Mutations in a nanobody designed against a nucleoside 2-deoxyribosyltransferase domain-containing protein

Target, a nucleoside 2-deoxyribosyltransferase domain-containing protein from Bacteroidota: MTAEKALSGLNIFNLRRKDWDNSWTQSIDNEQFCEQVNWELDAMEKADIILLFLSGESKSPISMMELGLFADSGKLMVCCEAGFWRKGNIDIVCKRKGIPQFQILSDLTSAVISDLNSRVIR

Starting nanobody, numbered sequentially along the chain: EVQLVESGGGVVQPGGSLRLSCVASRIDFKDNGMAWYRQTPGNQRDWLATILSVGIISYADSVKGRFTVSRDNAKNTVYLQMNSLRPEDTALYYCRDQRHSYWGQGTLVTVSS

All structures and binding effects reported here were predicted by computer, and none was measured in a laboratory.

Step 1 introduced G33D/I56F/S101I into the nanobody. I56 in CDR2 had rested against target I49, M77 and D115, while G33 (CDR1) and S101 (CDR3) only grazed target G74 and K97, respectively. Predicted binding was weaker, so the starting design remained the template. The variant could not be placed reliably, perhaps because a rigid ring fitted position 56 poorly.

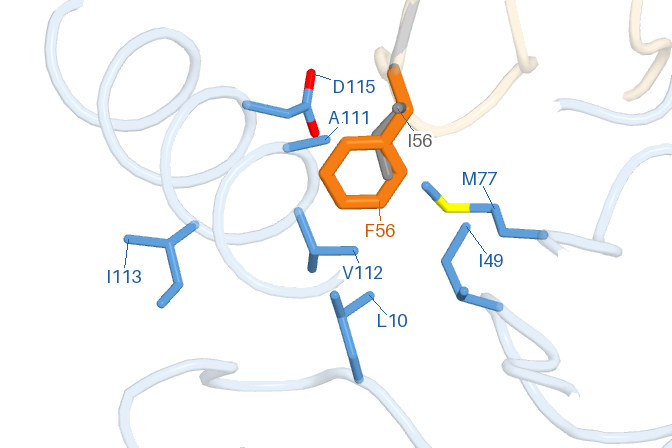
I56F overlaid on the earlier pose near target I49, M77 and D115, with the old side chain gray, the new one orange and target residues blue. These views use one predicted model apiece and draw its polar contacts as dashes; the description keeps to bonds found in a majority of the models.

Step 2 combined N32T in CDR1 with S53A in CDR2. N32 had no consistent target contact, and S53 brushed target G74. The pair was predicted to stabilize the complex and entered the template. Contacts at both positions were essentially unchanged and did not explain the gain.

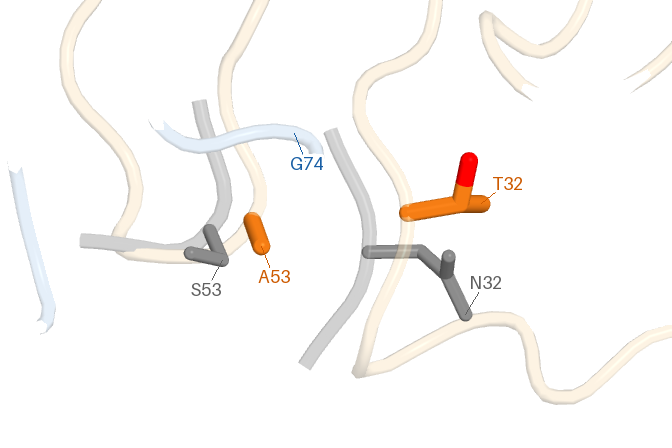
S53A and N32T with target G74.

In step 3, L52G/R96Q replaced a CDR2 leucine lying against target M77 and P100, and a CDR3 arginine that hydrogen-bonded to the backbone of target R96, close to its positive charge. Predicted binding was much weaker, and the template was kept. No dependable pose emerged; glycine may have left a gap on the hydrophobic patch.

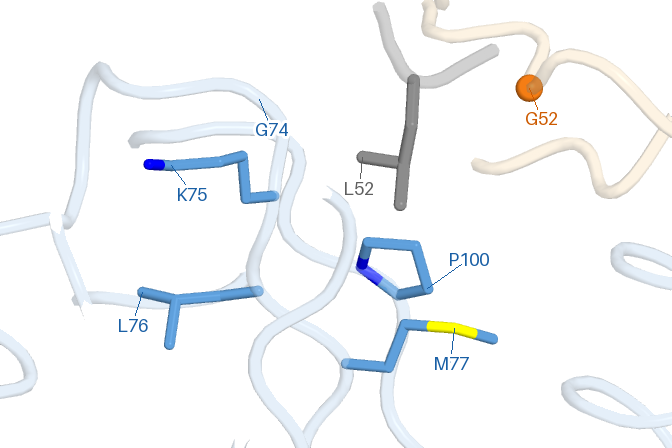
L52G near target G74, M77 and P100.

Step 4 tested A53P/G55S in CDR2, where A53 skimmed target G74 and G55 skimmed target D115 and R119. This was predicted to destabilize the complex severely and was discarded. The binding mode became uncertain. Proline restricts the backbone and serine lacks glycine's freedom, so either could have distorted the loop.

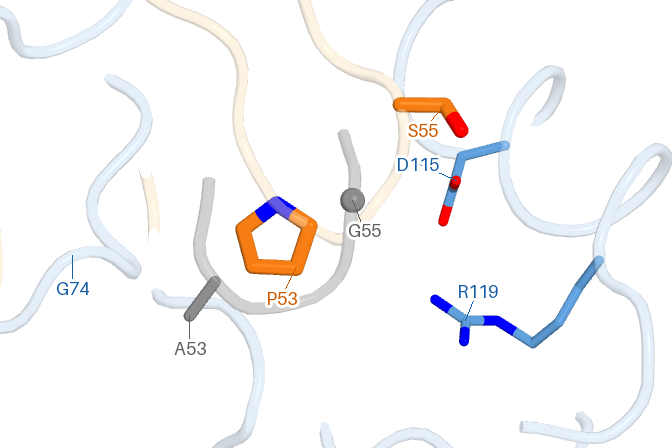
G55S and A53P with target G74, D115 and R119.

Step 5, L52P/G55K, changed the leucine on target M77 and P100 and the glycine beside target D115 and R119. Much weaker binding was predicted, leaving the template unchanged. The nanobody had no well-defined placement, and again both substitutions could have disturbed the shape of CDR2.

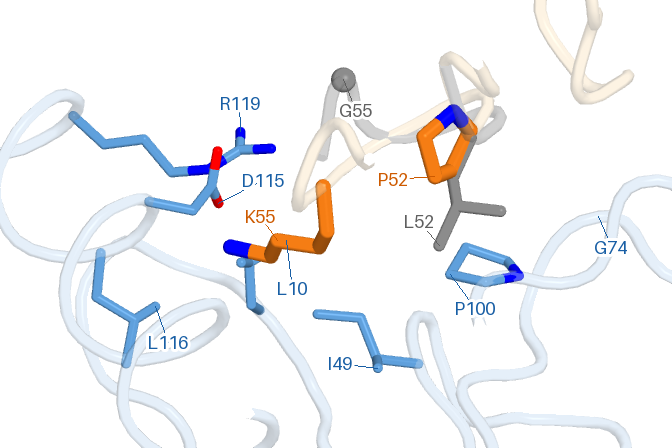
L52P and G55K overlaid on the earlier pose near target P100, D115 and R119.

Step 6 enlarged consecutive CDR2 residues with L52F/A53V/V54F. Besides the L52 and A53 contacts already described, V54 lay against target L10, D48 and I49, and its backbone hydrogen-bonded to target R119. The set was predicted to destabilize the complex strongly and was dropped. No reliable pose was found, plausibly because the site lacked room for the added bulk.

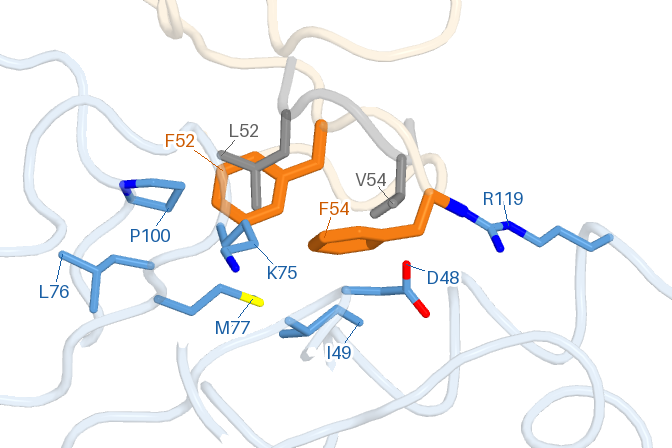
V54F and L52F near target D48, I49, M77 and P100.

In step 7, A35N/L52H altered a CDR1 alanine at the edge of target G98 and the leucine covering target M77 and P100. Predicted binding was far weaker, and neither mutation was retained. The pose was unresolved. Polar groups may have been costly to bury here.

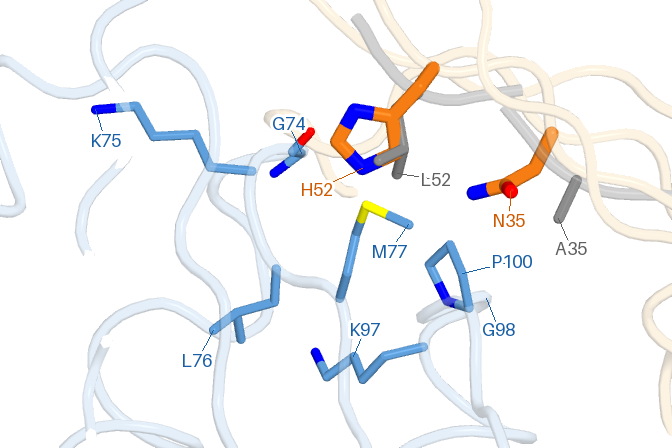
L52H and A35N near target M77, G98 and P100.

Step 8 paired another change at that leucine with CDR3 changes, giving L52N/Q98H/R99K. Q98 had hydrogen-bonded to the backbone of target K97 and G98, and R99 had leaned on target D72. A large destabilization was predicted, so the template stood. Without a trustworthy pose, lost hydrophobic contact could not be distinguished from lost hydrogen bonds.

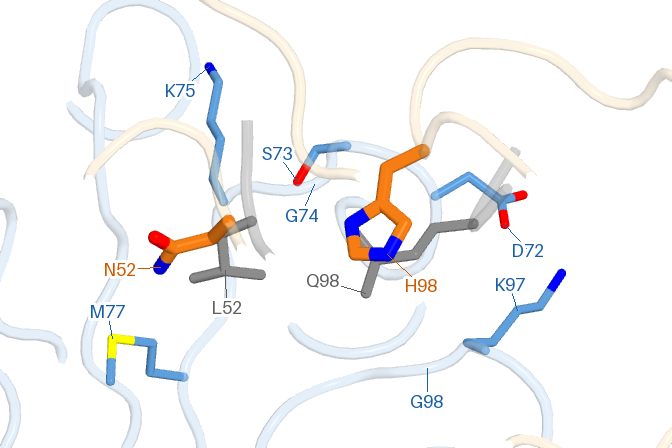
Q98H and L52N near target M77, K97 and G98.

Step 9 tested L52F/S101T. L52 contacted target M77 and P100, whereas S101 had no persistent partner in this template. The variant was rejected, with much weaker predicted binding and no clear pose. Because the serine change was conservative, the aromatic ring was the likelier cause, though it was never tested alone.

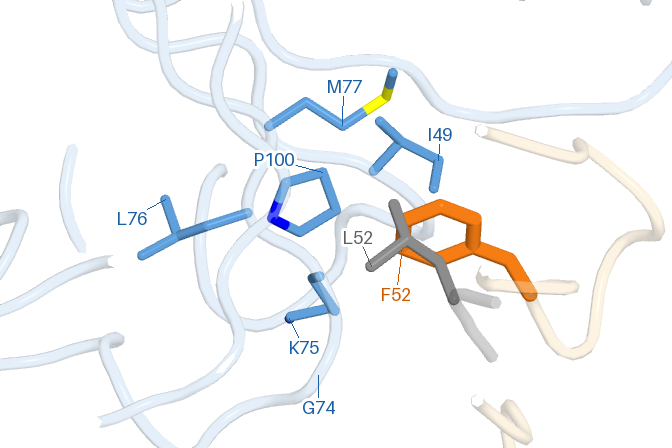
L52F near target I49, M77 and P100.

Step 10, L52I/I57R, changed the same leucine and a CDR2 isoleucine that lacked regular target contact. Predicted binding was stronger, and the variant became the template. I52 preserved the contacts with target M77 and P100, R57 just reached target D115, and nanobody I56 gained contact with target V112. Retaining an aliphatic side chain while adding a positive charge near an aspartate may have helped.

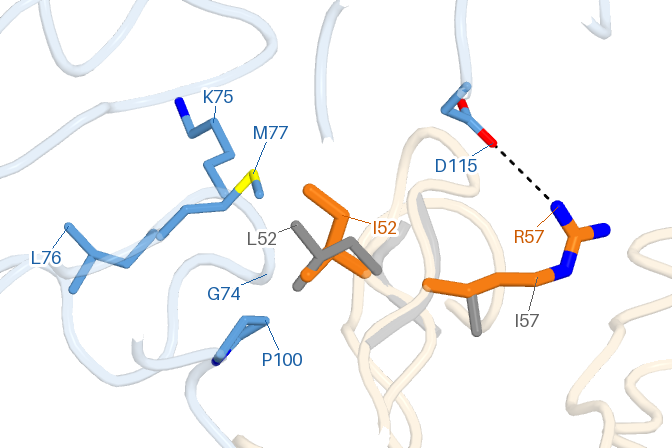
L52I and I57R with target M77, P100 and D115.

In step 11, T32I/R96H replaced a threonine grazing target G74 and the arginine bonded to the backbone of target R96. Predicted binding was about the same, and the template was retained. I32 made no lasting contact, H96 only brushed target R96 and K97, and nanobody R99 left target D72. Relief of charge repulsion may have offset the lost hydrogen bond.

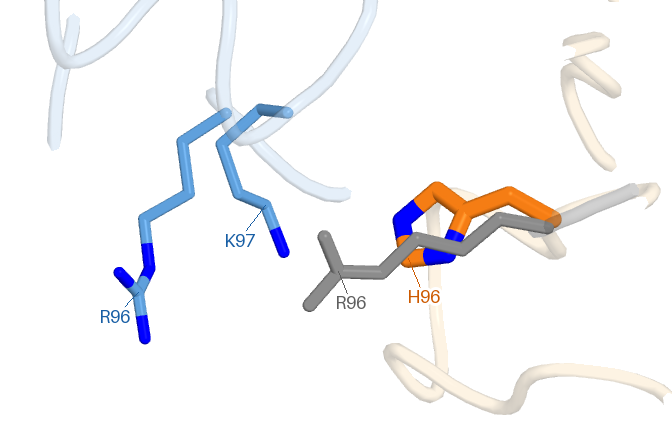
R96H with target R96 and K97.

Step 12 introduced D31M/I56Y. D31 in CDR1 lightly touched target S73 and G74, and I56 sat against target I49, M77, V112 and D115. The pair was predicted to destabilize the complex and was not kept. M31 had no regular partner, while Y56 traded target I49 and V112 for P100, F102 and A111. Nanobody W47 gained contact with target K95, but T50 lost target P100. The larger ring apparently could not occupy the isoleucine's niche.

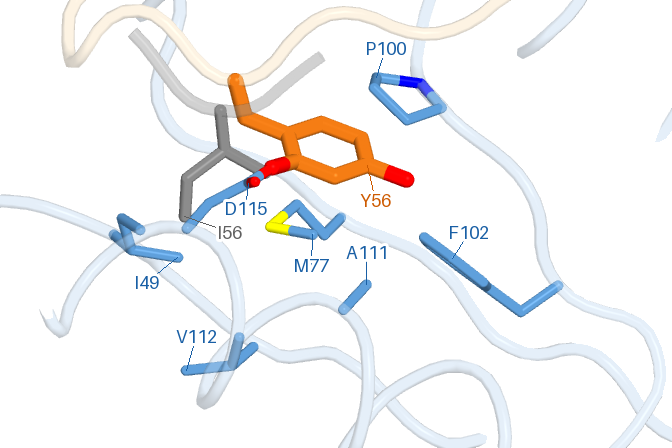
Y56 replacing I56 (I56Y) among target I49, M77, P100, F102 and D115.

Step 13 was T50V/I56V. T50 in CDR2 had hydrogen-bonded to the backbone of target G98 and contacted G98 and P100; I56 had the contacts described in step 12. Predicted binding was far weaker, so the template was unchanged. V50, lacking a hydroxyl, kept the packing but lost the bond. V56 reached target A111 but not I49, and nanobody V54 lost target L10. Either the missing bond or the shorter side chain could have been responsible.

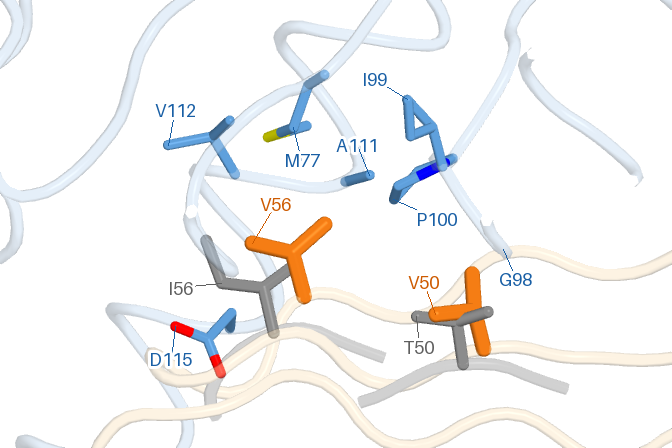
I56V and T50V near target M77, G98, P100 and V112.

Step 14 combined T32D/I52L/S58A. T32 grazed target G74, I52 contacted target M77 and P100, and S58 in CDR2 rested on target P100. The combination was predicted to stabilize the complex and was adopted as the template. D32 had no steady partner, L52 lay against target G74 and M77, and A58 stayed on P100. Framework Q44 and the R45 backbone gained hydrogen bonds to target K95. Nanobody I56 exchanged target V112 for L116, and T50 lost its packing against target G98. The nanobody appeared to have reseated, though no single mutation could be credited.

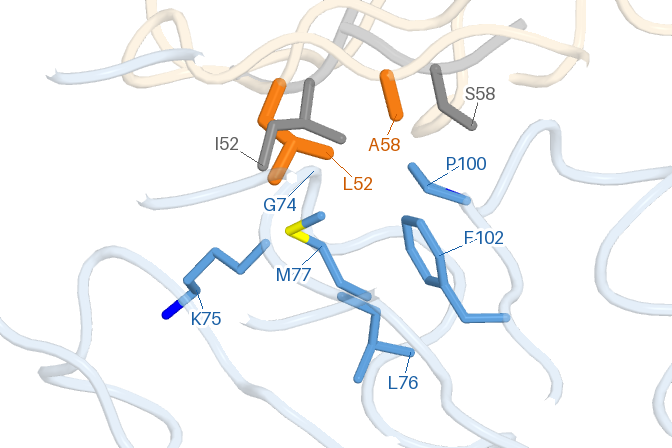
I52L and S58A with target G74, M77 and P100.

Step 15 tested A53S/R57I/S101D. In this template, A53 shared a backbone hydrogen bond with target G74, and S101 hydrogen-bonded to target K97. R57 formed a salt bridge with target D115 and a hydrogen bond with S118, despite the nearby positive charges of target R119 and R122. Much weaker binding was predicted, and the variant was set aside. Its pose was uncertain. Losing the arginine's bonds may have contributed, although the starting design had accommodated both S53 and I57.

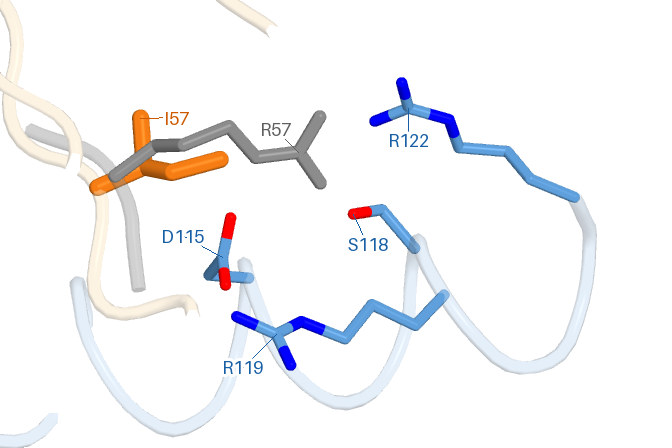
R57I overlaid on the earlier pose with target D115, S118, R119 and R122.

In step 16, G55E/A58H replaced a glycine whose backbone hydrogen-bonded to target R119 and the alanine on target P100. Predicted binding was weaker, and the template stayed. H58 added contact with target F102 and a hydrogen bond to the backbone of target Q101, while nanobody L52 and Q98 gained target P100 and G74, respectively. However, E55 lost the R119 bond, Q44 lost its bond to target K95, and I56 and R57 loosened from target L116 and D115, respectively. These losses seemed to outweigh the gains.

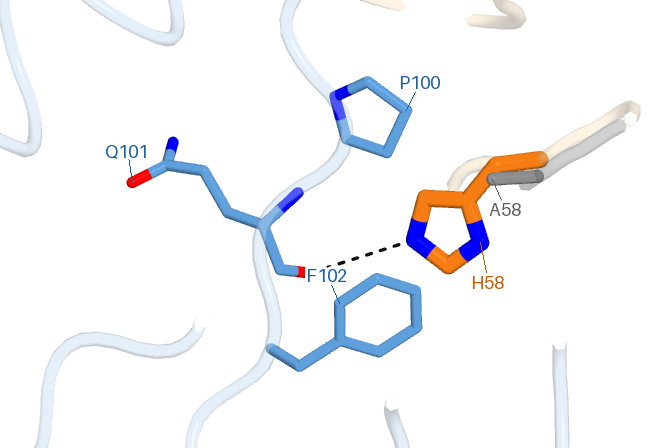
A58H with target P100, Q101 and F102.

Step 17, I56Q/R57L, changed the isoleucine now nestled against target L10, I49 and L116 and the arginine bonded to target D115 and S118. It was predicted to destabilize the complex greatly and was discarded. Q56 lay against target I49, M77 and D115, L57 touched D115 without either bond, and nanobody L52 gained target I49 and K75. A polar group on a hydrophobic patch and a nonpolar one beside an aspartate were probably both mismatched.

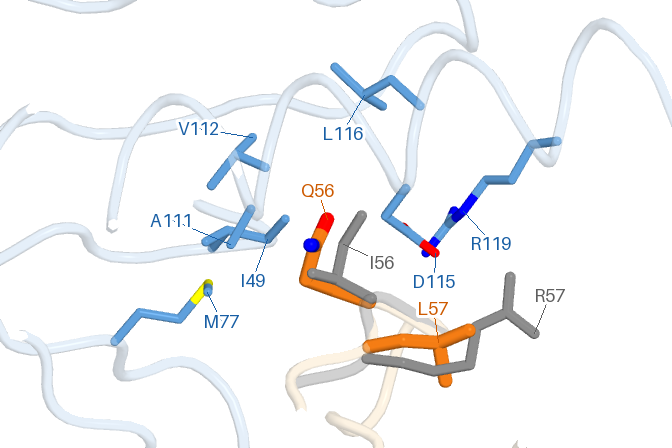
I56Q and R57L near target I49, M77, D115 and L116.

The best design overall came from step 14 and differed from the start by N32D/S53A/I57R/S58A. Its predicted binding was much stronger than that of the starting nanobody, with moderate confidence in the modelled interface.

Final nanobody: EVQLVESGGGVVQPGGSLRLSCVASRIDFKDDGMAWYRQTPGNQRDWLATILAVGIRAYADSVKGRFTVSRDNAKNTVYLQMNSLRPEDTALYYCRDQRHSYWGQGTLVTVSS

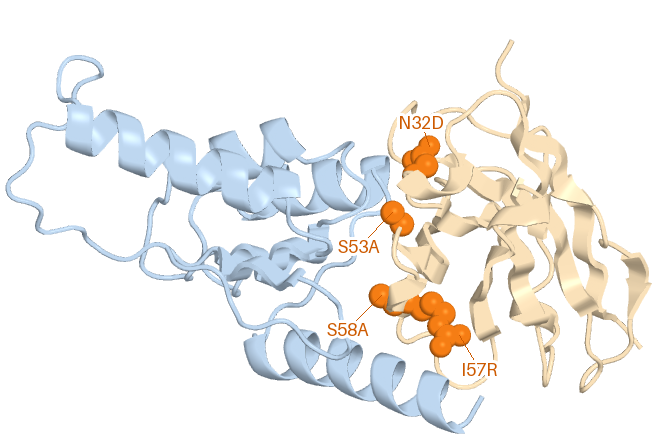
The final complex, with the target pale blue, the nanobody pale orange and side chains differing from the start as orange spheres.

Although mutations were always tested in combination, the predictions favored a CDR2 with medium-sized aliphatic side chains: leucine or isoleucine at 52 against target M77, valine at 54 beside target D48 and I49, and isoleucine at 56 against target L10, I49 and L116. They favored small residues around these, with A53 and G55 making backbone bonds to target G74 and R119, respectively, and A58 resting on target P100. The preferred polar contacts were nanobody R57 with target D115 and S118, the T50 hydroxyl with the backbone of target G98, and framework Y37, Q44 and R45 and CDR3 Q98 with the target's K95–G98 stretch. Positions 32 and 96 appeared more permissive. The predictions argued against aromatic or polar residues at 52 and 56, glycine or proline at 52, shortening residue 56, replacing G55, and removing the hydrogen-bonding groups at 50 and 57.